Designing a nanobody against a DUF4166 domain-containing protein

How does a binder grip a surface where acidic, basic and greasy side chains sit side by side? That is the problem at this site on a DUF4166 domain-containing protein from Thiotrichaceae. Its strands and flanking loops offer nonpolar surface to cover, but charges and backbone groups that lose their water need new partners.

The target sequence is: MKQKSLMQQALGEQWHKLPQALKNHYRVNEQGENSAEGKLNIYYPWFMQLPLTFMRLFGALVNRRGKNLDTKVSKTMKGDSEYWHRIIEFPNGKQINFNSIFVTNGHNEFIEYINSVLGLKMTAFVEDNKLRYESNGYVLKLGKLKIPIPEWLALGHASIVEWEYDKNDPQTFAMDFRIKHPLFGEVFCYEGKFITQLETESK

The starting nanobody, a VHH of 117 residues, is: QVQLVESGGGLVQAGDSLRLSCAASGRRFALYTLGWFRQAPGKERERVASIEPFGTDADYADSVKGRFTISRDNAKRTLYLQMNTLKPEDTAVYYCAAMDSKKRLYWGQGTQVTVSS

A model of the two together, with the target as the first chain:
């Protein structure tokens, strides 16, 4: 493996603590590519319907609930940026695309940009054989200027946990993403199970 | 495209147990909705049991509830049907089936189960 993914770079020494399933998910091939596919469940409270629909205008999150939704994720490493493309299929044939660009922000921090101006700072680390992300504020990018926005003024605190779902199958992993607002509680959640395209190199 | 091969069928006495296996090809096994179907002589093929992707939810035909258990081992790419308290009415050819995310169905060749009185 010649090219390091953004997650490898962010985790540094912690990369070696990851379960094999997550190493398979977060590594990239020689072309800087990887993908996964799986089933996603999406939940949010009724009052978030209009805010989430408005956010779709900027390409953020998902404004439809569902269970066992067919989901494909692809990533491409280009220079210092990692492009993630997510396609979620709903029963009526509707698709929602949920795209983002990850960049490093030094140490074990990165920023996920949902468009050219709005990003979320996240710290990644390995704990209890799981990969964890915790948000550390939002960022408004104006050219080279990055203006911090506190989480309570936006959607709230984002937490992601990913883990090895089946110890006997390093091609599968599970994930859980939640946003909790200090005033409104849990405002958004998705969770699911996925199969990674790239195999364990020791086969 | 997935290939399915059933095994474990045979002749048994009423009240006996039997375990069917279905070996599948391909790494996308965990993404399929899987099921067992059966077809008795002179009858239409009917669903016996089904299990959702990644193995969390199972559903059974009323005629086999409490007697049959469907399970899947995604690492071994194998689907199982544990059939307990077999009755002569369970006599049929049992088929393994898989449905992918595009709703395409794949069938095995079938395995005969015969339950004598």
């Amino acid at each position: 493996m010649k090219q390091k993914s953004l997650m490898q770079q962010a985790l540094g020494e912690q990369w070696h603590k990851l379960p094999q399933a997550l190493k398979n998910h977060y590594r990239v091939n020689e072309q800087g590519e990887n993908s996964a596919e799986g089933k996603l469940n999406i939940y949010y409270p009724w009052f978030m319907q209009l805010p989430l629909t408005f956010m779709r205008l900027f390409g953020a999150l998902v404004n439809r609930r569902g269970k066992n939704l067919d989901t494909k994720v692809s990533k491409t490493m280009k220079g210092d940026s990692e492009y993630w493309h997510r396609i979620i299929e709903f029963p009526n044939g509707k698709q929602i695309n949920f795209n983002s660009i990850f960049v490093t922000n030094g140490h074990n921090e990165f920023i996920e940009y949902i468009n050219s101006v709005l990003g979320l700072k996240m710290t990644a680390f390995v704990e209890d054989n799981k990969l964890r992300y915790e948000s550390n504020g939002y960022v408004l990018k104006l050219g080279k200027l990055k203006i911090p926005i506190p989480e309570w003024l936006a959607l709230g605190h984002a937490s992601i946990v990913e883990w090895e779902y089946d110890k006997n199958d390093p091609q599968t992993f599970a994930m859980d993403f939640r946003i909790k607002h200090p005033l409104f509680g849990e405002v958004f959640c998705y969770e699911g199970k996925f199969i990674t395209q790239l195999e364990t190199e020791s086969k | 495209q997935v290939q399915l091969v059933e095994s474990g069928g045979g002749l048994v006495q009423a009240g006996d147990s039997l375990r069917l296996s279905c070996a599948a090809s391909g790494r996308r096994f965990a993404l399929y909705t899987l099921g067992w179907f059966r077809q008795a002589p002179g009858k239409e093929r009917e669903r016996v049991a089904s299990i959702e992707p990644f193995g969390t939810d199972a559903d059974y035909a009323d005629s086999v509830k409490g007697r049959f258990t469907i399970s899947r081992d995604n690492a071994k790419r194998t689907l199982y049907l544990q059939m307990n308290t077999l009755k002569p009415e369970d006599t049929a050819v049992y088929y393994c089936a898989a449905m992918d995310s595009k709703k395409r169905l794949y069938w095995g060749q079938g395995t005969q189960v015969t339950v004598s009185s």

Every structure and binding outcome here is computed, not measured. Residues are numbered sequentially along each chain, not by an antibody scheme. Edits are always to the binder, and each variant is built on and compared with the current lead, initially the starting design.

How does R28Y alter the predicted interaction, given that R28 in the binder's CDR1 forms a salt bridge with the target's E37? The interaction is diminished, and the edit is dropped. The variant has no reliable pose to inspect, but the starting interface may depend on that charge pair.

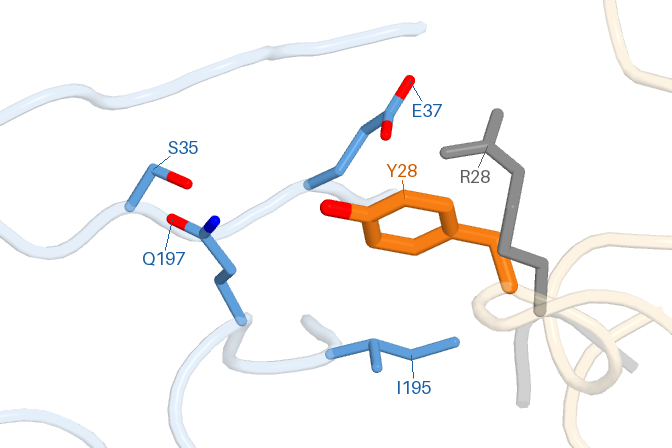
R28Y near the target's E37 and I195, with the old side chain gray, the new one orange and target residues blue. Dashes in these pictures mark polar contacts in a single prediction; the text counts only contacts that most of the models share.

Do A30M and F54M together hurt binding? In CDR1, A30 touches the target's I195, while F54 in CDR2 lies against the target's K39, Y165 and K193 through I195. No, they are predicted to help, and this variant becomes the current lead.

The binder shifts. M30 reaches the target's Y165, T172, K193 and I195, with a backbone hydrogen bond to K193. M54 settles against the target's K39, N41, N68 and E191 through K193, with a backbone hydrogen bond to N68. The binder's R27 gains a salt bridge to the target's D169 and a hydrogen bond to Q171. Flexible methionines may fit this surface better, though neither edit earns the credit alone.

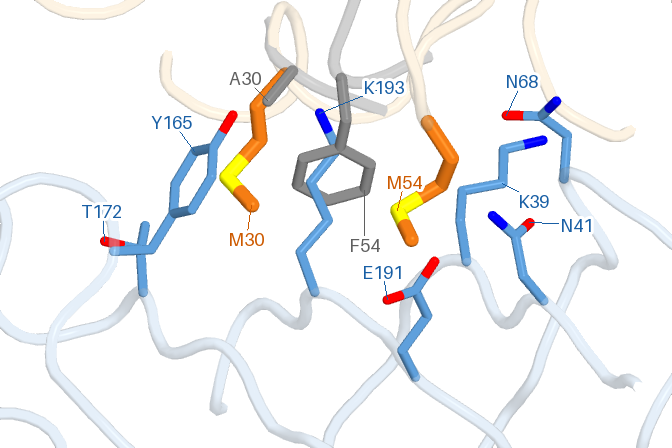
F54M and A30M near the target's K39, N68, Y165 and K193, with the old binder laid onto the new pose.

Do R27S, R28Y, D57V and S101I reduce binding? The binder's R27, R28 and D57 pair with the target's D169, E37 and K67 respectively, and S101 in CDR3 grazes the target's D70. Yes, predicted binding falls, and the lead stays. In a shifted pose, S27 and Y28 hydrogen-bond to the target's D169, V57 only brushes K67, and I101 meets E37. The original salt bridges are gone and the binder's K103 nears the target's like-charged K39, so poorer charge matching is a plausible cause.

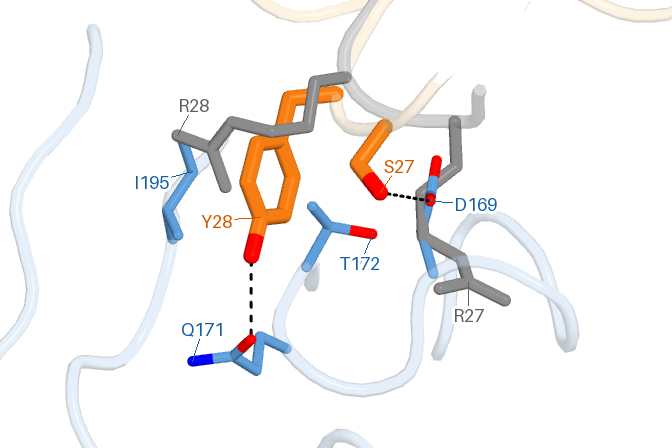
R28Y and R27S near the target's D169, Q171 and I195, with the old binder laid onto the new pose.

Do L31I and E52P improve recognition? L31 in CDR1 rests on the target's G38, K39 and I195, and E52 in CDR2 on its N68. No, modelled recognition worsens, and the pair is set aside. I31 lets go of the target's K39, while P52 and M54 both loosen their packing on its N68. That thinner contact may be the cost, but either edit could be responsible.

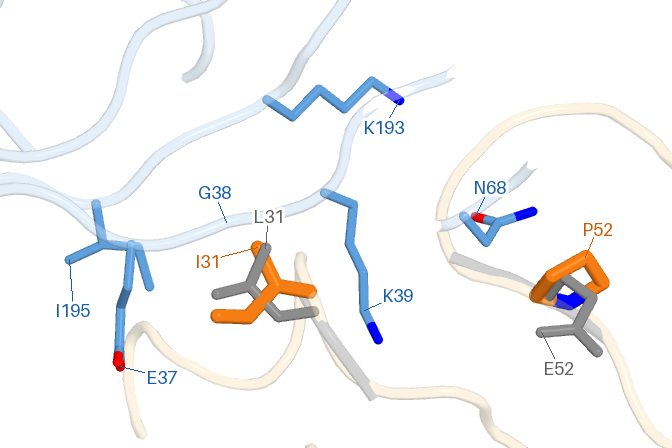
L31I and E52P beside the target's G38, K39, N68 and I195.

What do R27L, R28L, P53R and M54F do to the interaction? They replace the arginines paired with the target's D169 and E37, a CDR2 proline against its K39 and N68, and the methionine lying along its strands. The predicted interaction is greatly diminished, so the lead stands. No dependable pose emerges. Losing salt bridges while placing an arginine near the target's lysines could explain it.

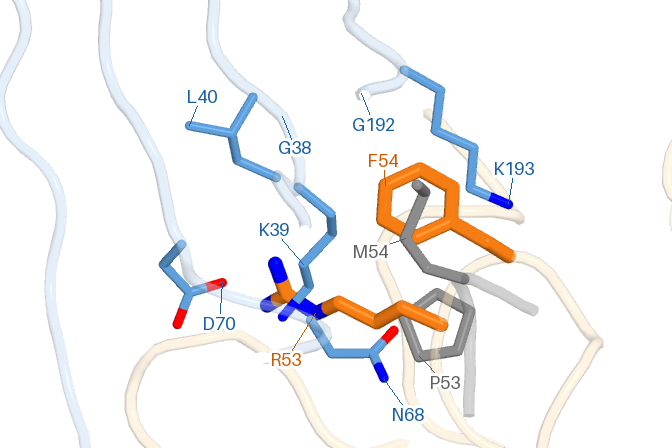
M54F and P53R near the target's K39, N68 and K193, with the variant laid onto the earlier design's pose.

Is P53A harmful, when P53 touches the target's K39 and N68 and makes a backbone hydrogen bond to K193? No, it is essentially neutral in the prediction, and the lead is unchanged. A53 keeps the contact with the target's K39 and the bond to K193, suggesting that the proline ring adds little.

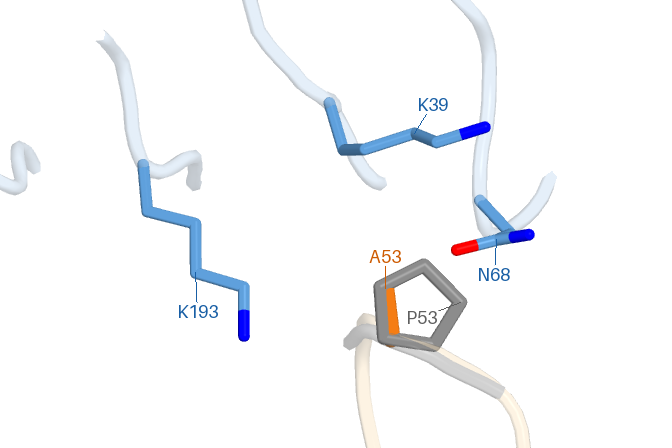
P53A beside the target's K39, N68 and K193.

Does R27I reduce binding? R27 pairs with the target's D169, hydrogen-bonds to Q171 and lies against I195. Yes, predicted binding drops sharply, and arginine stays. The variant cannot be placed with confidence. Isoleucine offers neither charge nor side-chain hydrogen bonds, and this lone edit suggests that the target's acidic loop needs arginine's long polar reach.

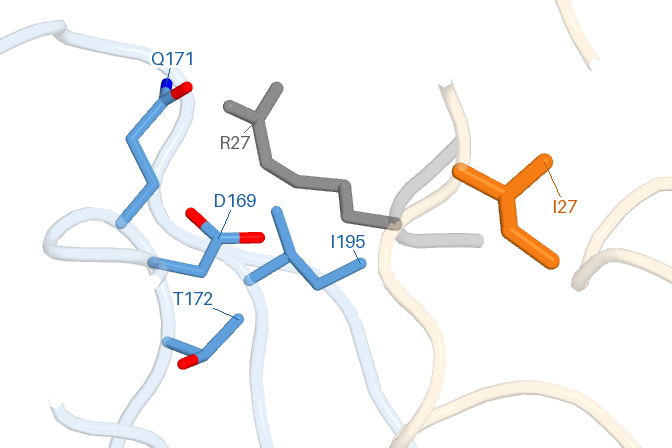
R27I near the target's D169, Q171 and I195.

Do E52P and P53A improve recognition? Both old residues touch the target's N68, and P53 also meets its K39 and K193. No, computed recognition is about the same, and the lead holds. P52 still rests on the target's N68, and A53 makes backbone hydrogen bonds to N68 and K193. The glutamate's charge appears dispensable in this combination.

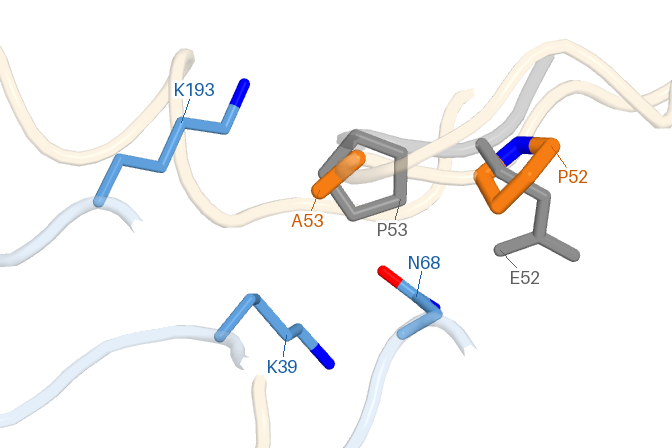
P53A and E52P beside the target's K39, N68 and K193.

How do R28Y, L34V, P53A and T56D alter the interaction? R28 pairs with the target's E37 and P53 meets its K39, N68 and K193, while L34 in CDR1 and T56 in CDR2 make no lasting contact. The predicted interaction is enhanced, and all four edits enter the current lead.

Y28 hydrogen-bonds to the target's E37 and packs against E37 and I195, and A53 adds a backbone hydrogen bond to its N68. V34 and D56 still make no steady contact. Tyrosine may suit this mixed polar and greasy spot now that the pose has moved from the start, but its share of the gain is not isolated.

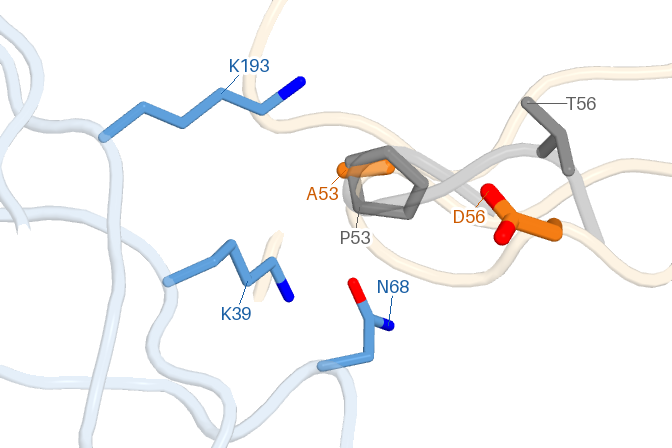
P53A and T56D with the target's K39, N68 and K193.

Would Y28R, M30A, A53S and M54F hurt binding? Y28 covers the target's E37 and I195, M30 reaches its Y165 and K193, and A53 and M54 lie against its K39. Yes, predicted binding suffers, and the lead is kept. The pose shifts as R28, A30 and F54 resume their starting contacts. S53 lacks alanine's backbone bonds, and the binder's R27 leaves the target's D169 and Q171. New salt bridges elsewhere apparently do not compensate.

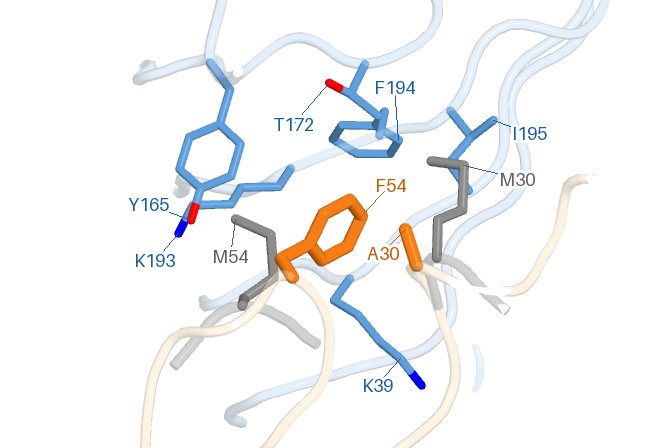
M54F and M30A near the target's K39, Y165, K193 and I195, with the old binder laid onto the new pose.

Does L31M reduce binding, given that L31 now sits on the target's G38, K193 and I195? Yes, it is predicted to, and the edit is not kept. M31 retains those contacts and adds the target's F194, but the binder's M30 loses its backbone hydrogen bond to the target's K193. The longer side chain may push its neighbor out of register.

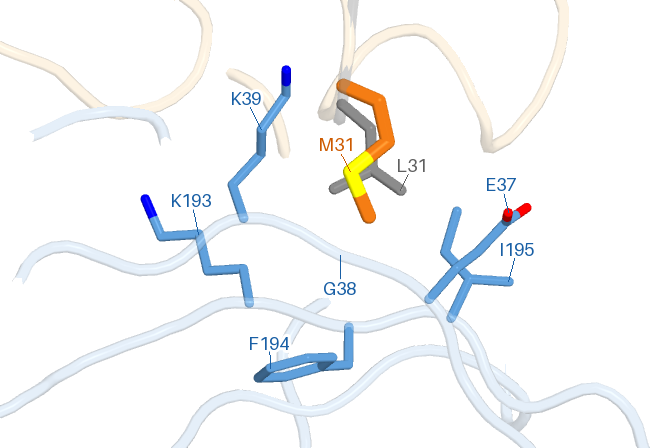
L31M among the target's G38, K193, F194 and I195.

Do Y28R and M54F improve recognition? Y28 lies on the target's E37 and I195, and M54 spans its K39, N41, N68 and E191 through K193. No, predicted recognition is far worse, and the lead remains. R28 regains its salt bridge, but the pose shifts: F54 takes up the target's Y165 and K193, and the binder's M30 loses both. Since R28 served alongside M54 in an earlier lead, competition between F54 and M30 is the likelier explanation.

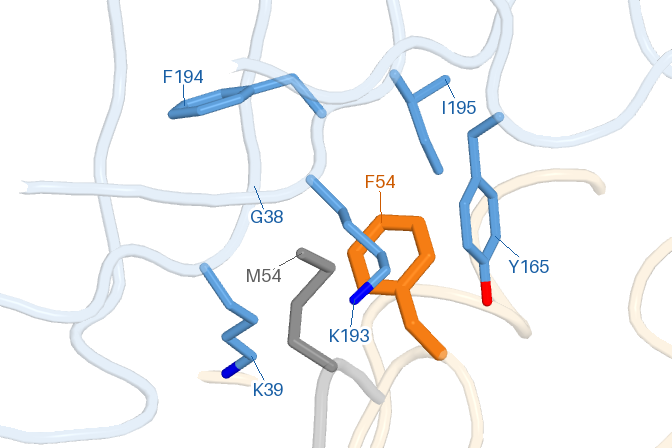
M54F near the target's K39, Y165 and K193, with the old binder laid onto the new pose.

What happens to the interaction with R27N and L31D? R27 holds the target's D169 and Q171, and L31 covers its G38, K193 and I195. The modelled interaction is much weaker, and both edits are discarded. With no trustworthy pose, the reason is an inference: asparagine cannot form the salt bridge, and aspartate would put a charge against nonpolar surface.

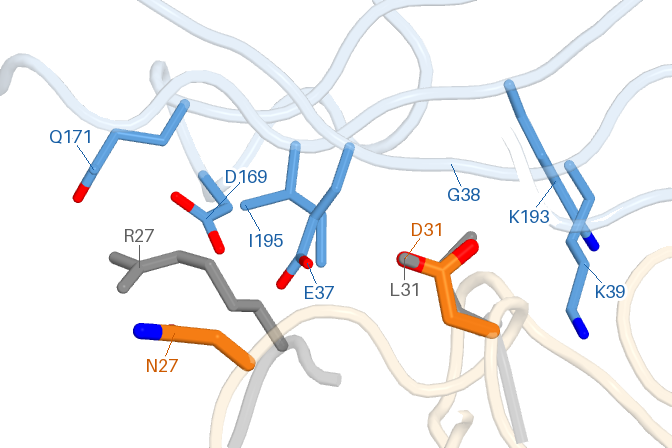
L31D and R27N near the target's G38, D169, Q171 and I195, with the variant laid onto the earlier design's pose.

Is there a cost to L31N and E52H, which replace the leucine over the target's G38 and I195 and the glutamate against its N68? Yes, predicted binding suffers badly, and the lead is retained. The binder finds no convincing placement. Polar asparagine may be a poor cover for the target's I195, although histidine could contribute to the loss.

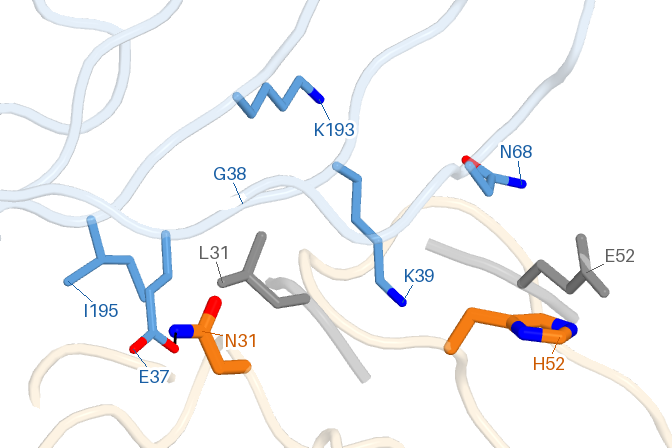
L31N and E52H near the target's G38, N68 and I195.

Do Y28V and L31W reduce binding? Both old residues touch the target's I195, and Y28 also hydrogen-bonds to its E37. Yes, computed binding falls steeply, and neither edit is kept. The pose is too uncertain to read. Valine cannot make tyrosine's hydrogen bond, and tryptophan may be too bulky to sit so close to the target's strands.

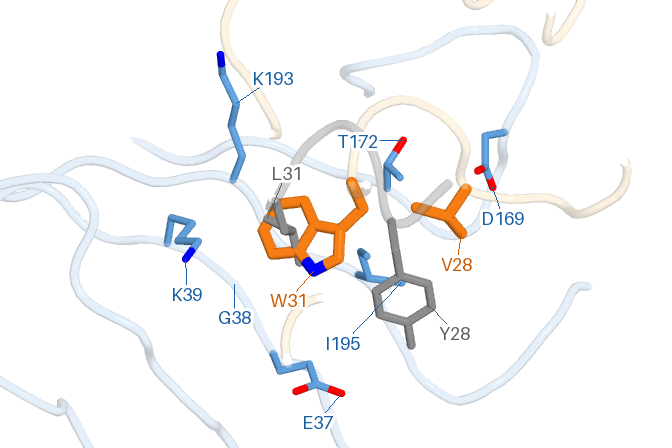
L31W and Y28V near the target's E37, G38 and I195.

Do L31I and G55E improve recognition? L31 rests on the target's G38, K193 and I195, while G55 in CDR2 has no stable contact. No, predicted recognition worsens, leaving the lead in place. I31 trades the target's K193 for E37, E55 only skims its N68, and the binder's M30 loses its backbone bond to the target's K193. Replacing glycine may strain the loop, though this pair alone cannot show that.

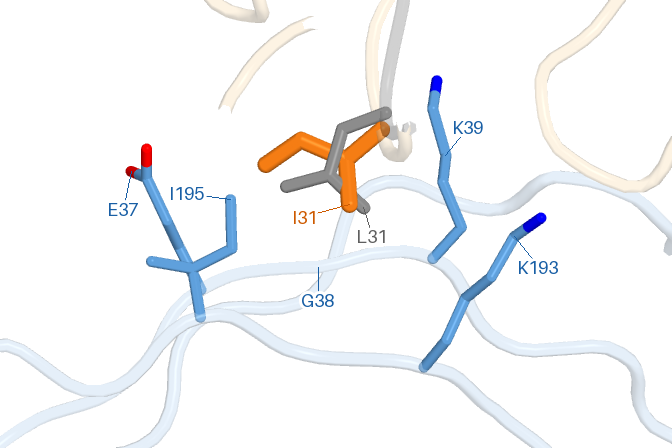
L31I among the target's E37, G38, K193 and I195.

How does L31I by itself alter the interaction, again replacing the leucine on the target's G38, K193 and I195? The predicted interaction is enhanced, and this variant becomes the current lead. I31 lies along the target's E37, G38 and K39 as well as I195, and the binder's M30 keeps its backbone bond. Isoleucine's branched shape may fit the strand more snugly. The comparison points to G55E as the liability in the preceding variant, while the earlier loss with E52P came in a different background.

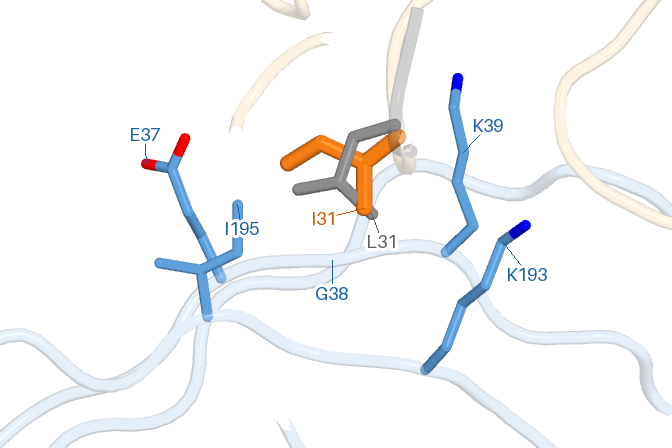
L31I beside the target's E37, G38, K39 and I195.

Do E52Q, A53Q, D57Y and S101H hurt binding? E52 touches the target's N68, A53 bonds through its backbone to N68 and K193, D57 pairs with K67, and S101 rests on D70. Yes, predicted binding suffers severely, and the lead stands. No credible pose results. Crowding at position 53 and the loss of the D57 salt bridge are possible causes that cannot be separated.

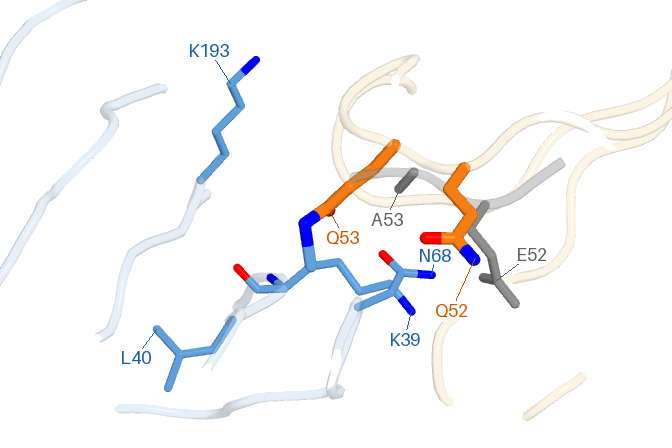
A53Q and E52Q near the target's K39, N68 and K193.

The best design overall carries R28Y, A30M, L31I, L34V, P53A, F54M and T56D. It is predicted to bind far better than the start, with moderate confidence in the modelled interface.

Its sequence is: QVQLVESGGGLVQAGDSLRLSCAASGRYFMIYTVGWFRQAPGKERERVASIEAMGDDADYADSVKGRFTISRDNAKRTLYLQMNTLKPEDTAVYYCAAMDSKKRLYWGQGTQVTVSS

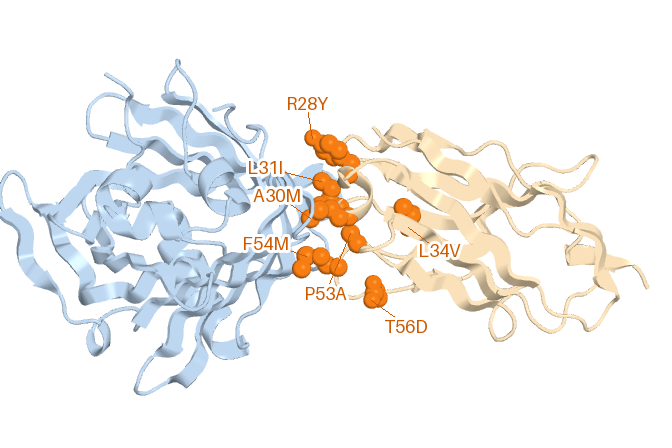
The final complex, with the target pale blue, the binder pale orange and side chains that differ from the start as orange spheres.

The predictions favor a binder that covers the target's strands with CDR1 and CDR2 and pairs charges with the surrounding loops. In CDR1, that means arginine at 27 for the target's D169 and Q171, methionine at 30 for its Y165 and K193, and a medium-sized branched hydrophobe, preferably isoleucine, at 31 over its G38 and I195. Tyrosine at 28 suits the target's E37 and I195, though only in the right background.

In CDR2, they favor alanine or proline at 53 and methionine at 54, with backbone hydrogen bonds to the target's K193 and N68. The best design also pairs the binder's D57 with the target's K67, and its framework R77 with the target's D166 and D169. The predictions argue against replacing the binder's R27, combining F54 with M30, putting methionine at 31 or placing glutamate at 55. Polar or bulky residues at 31 and long ones at 53 also look unfavorable, though they were tried only alongside other edits.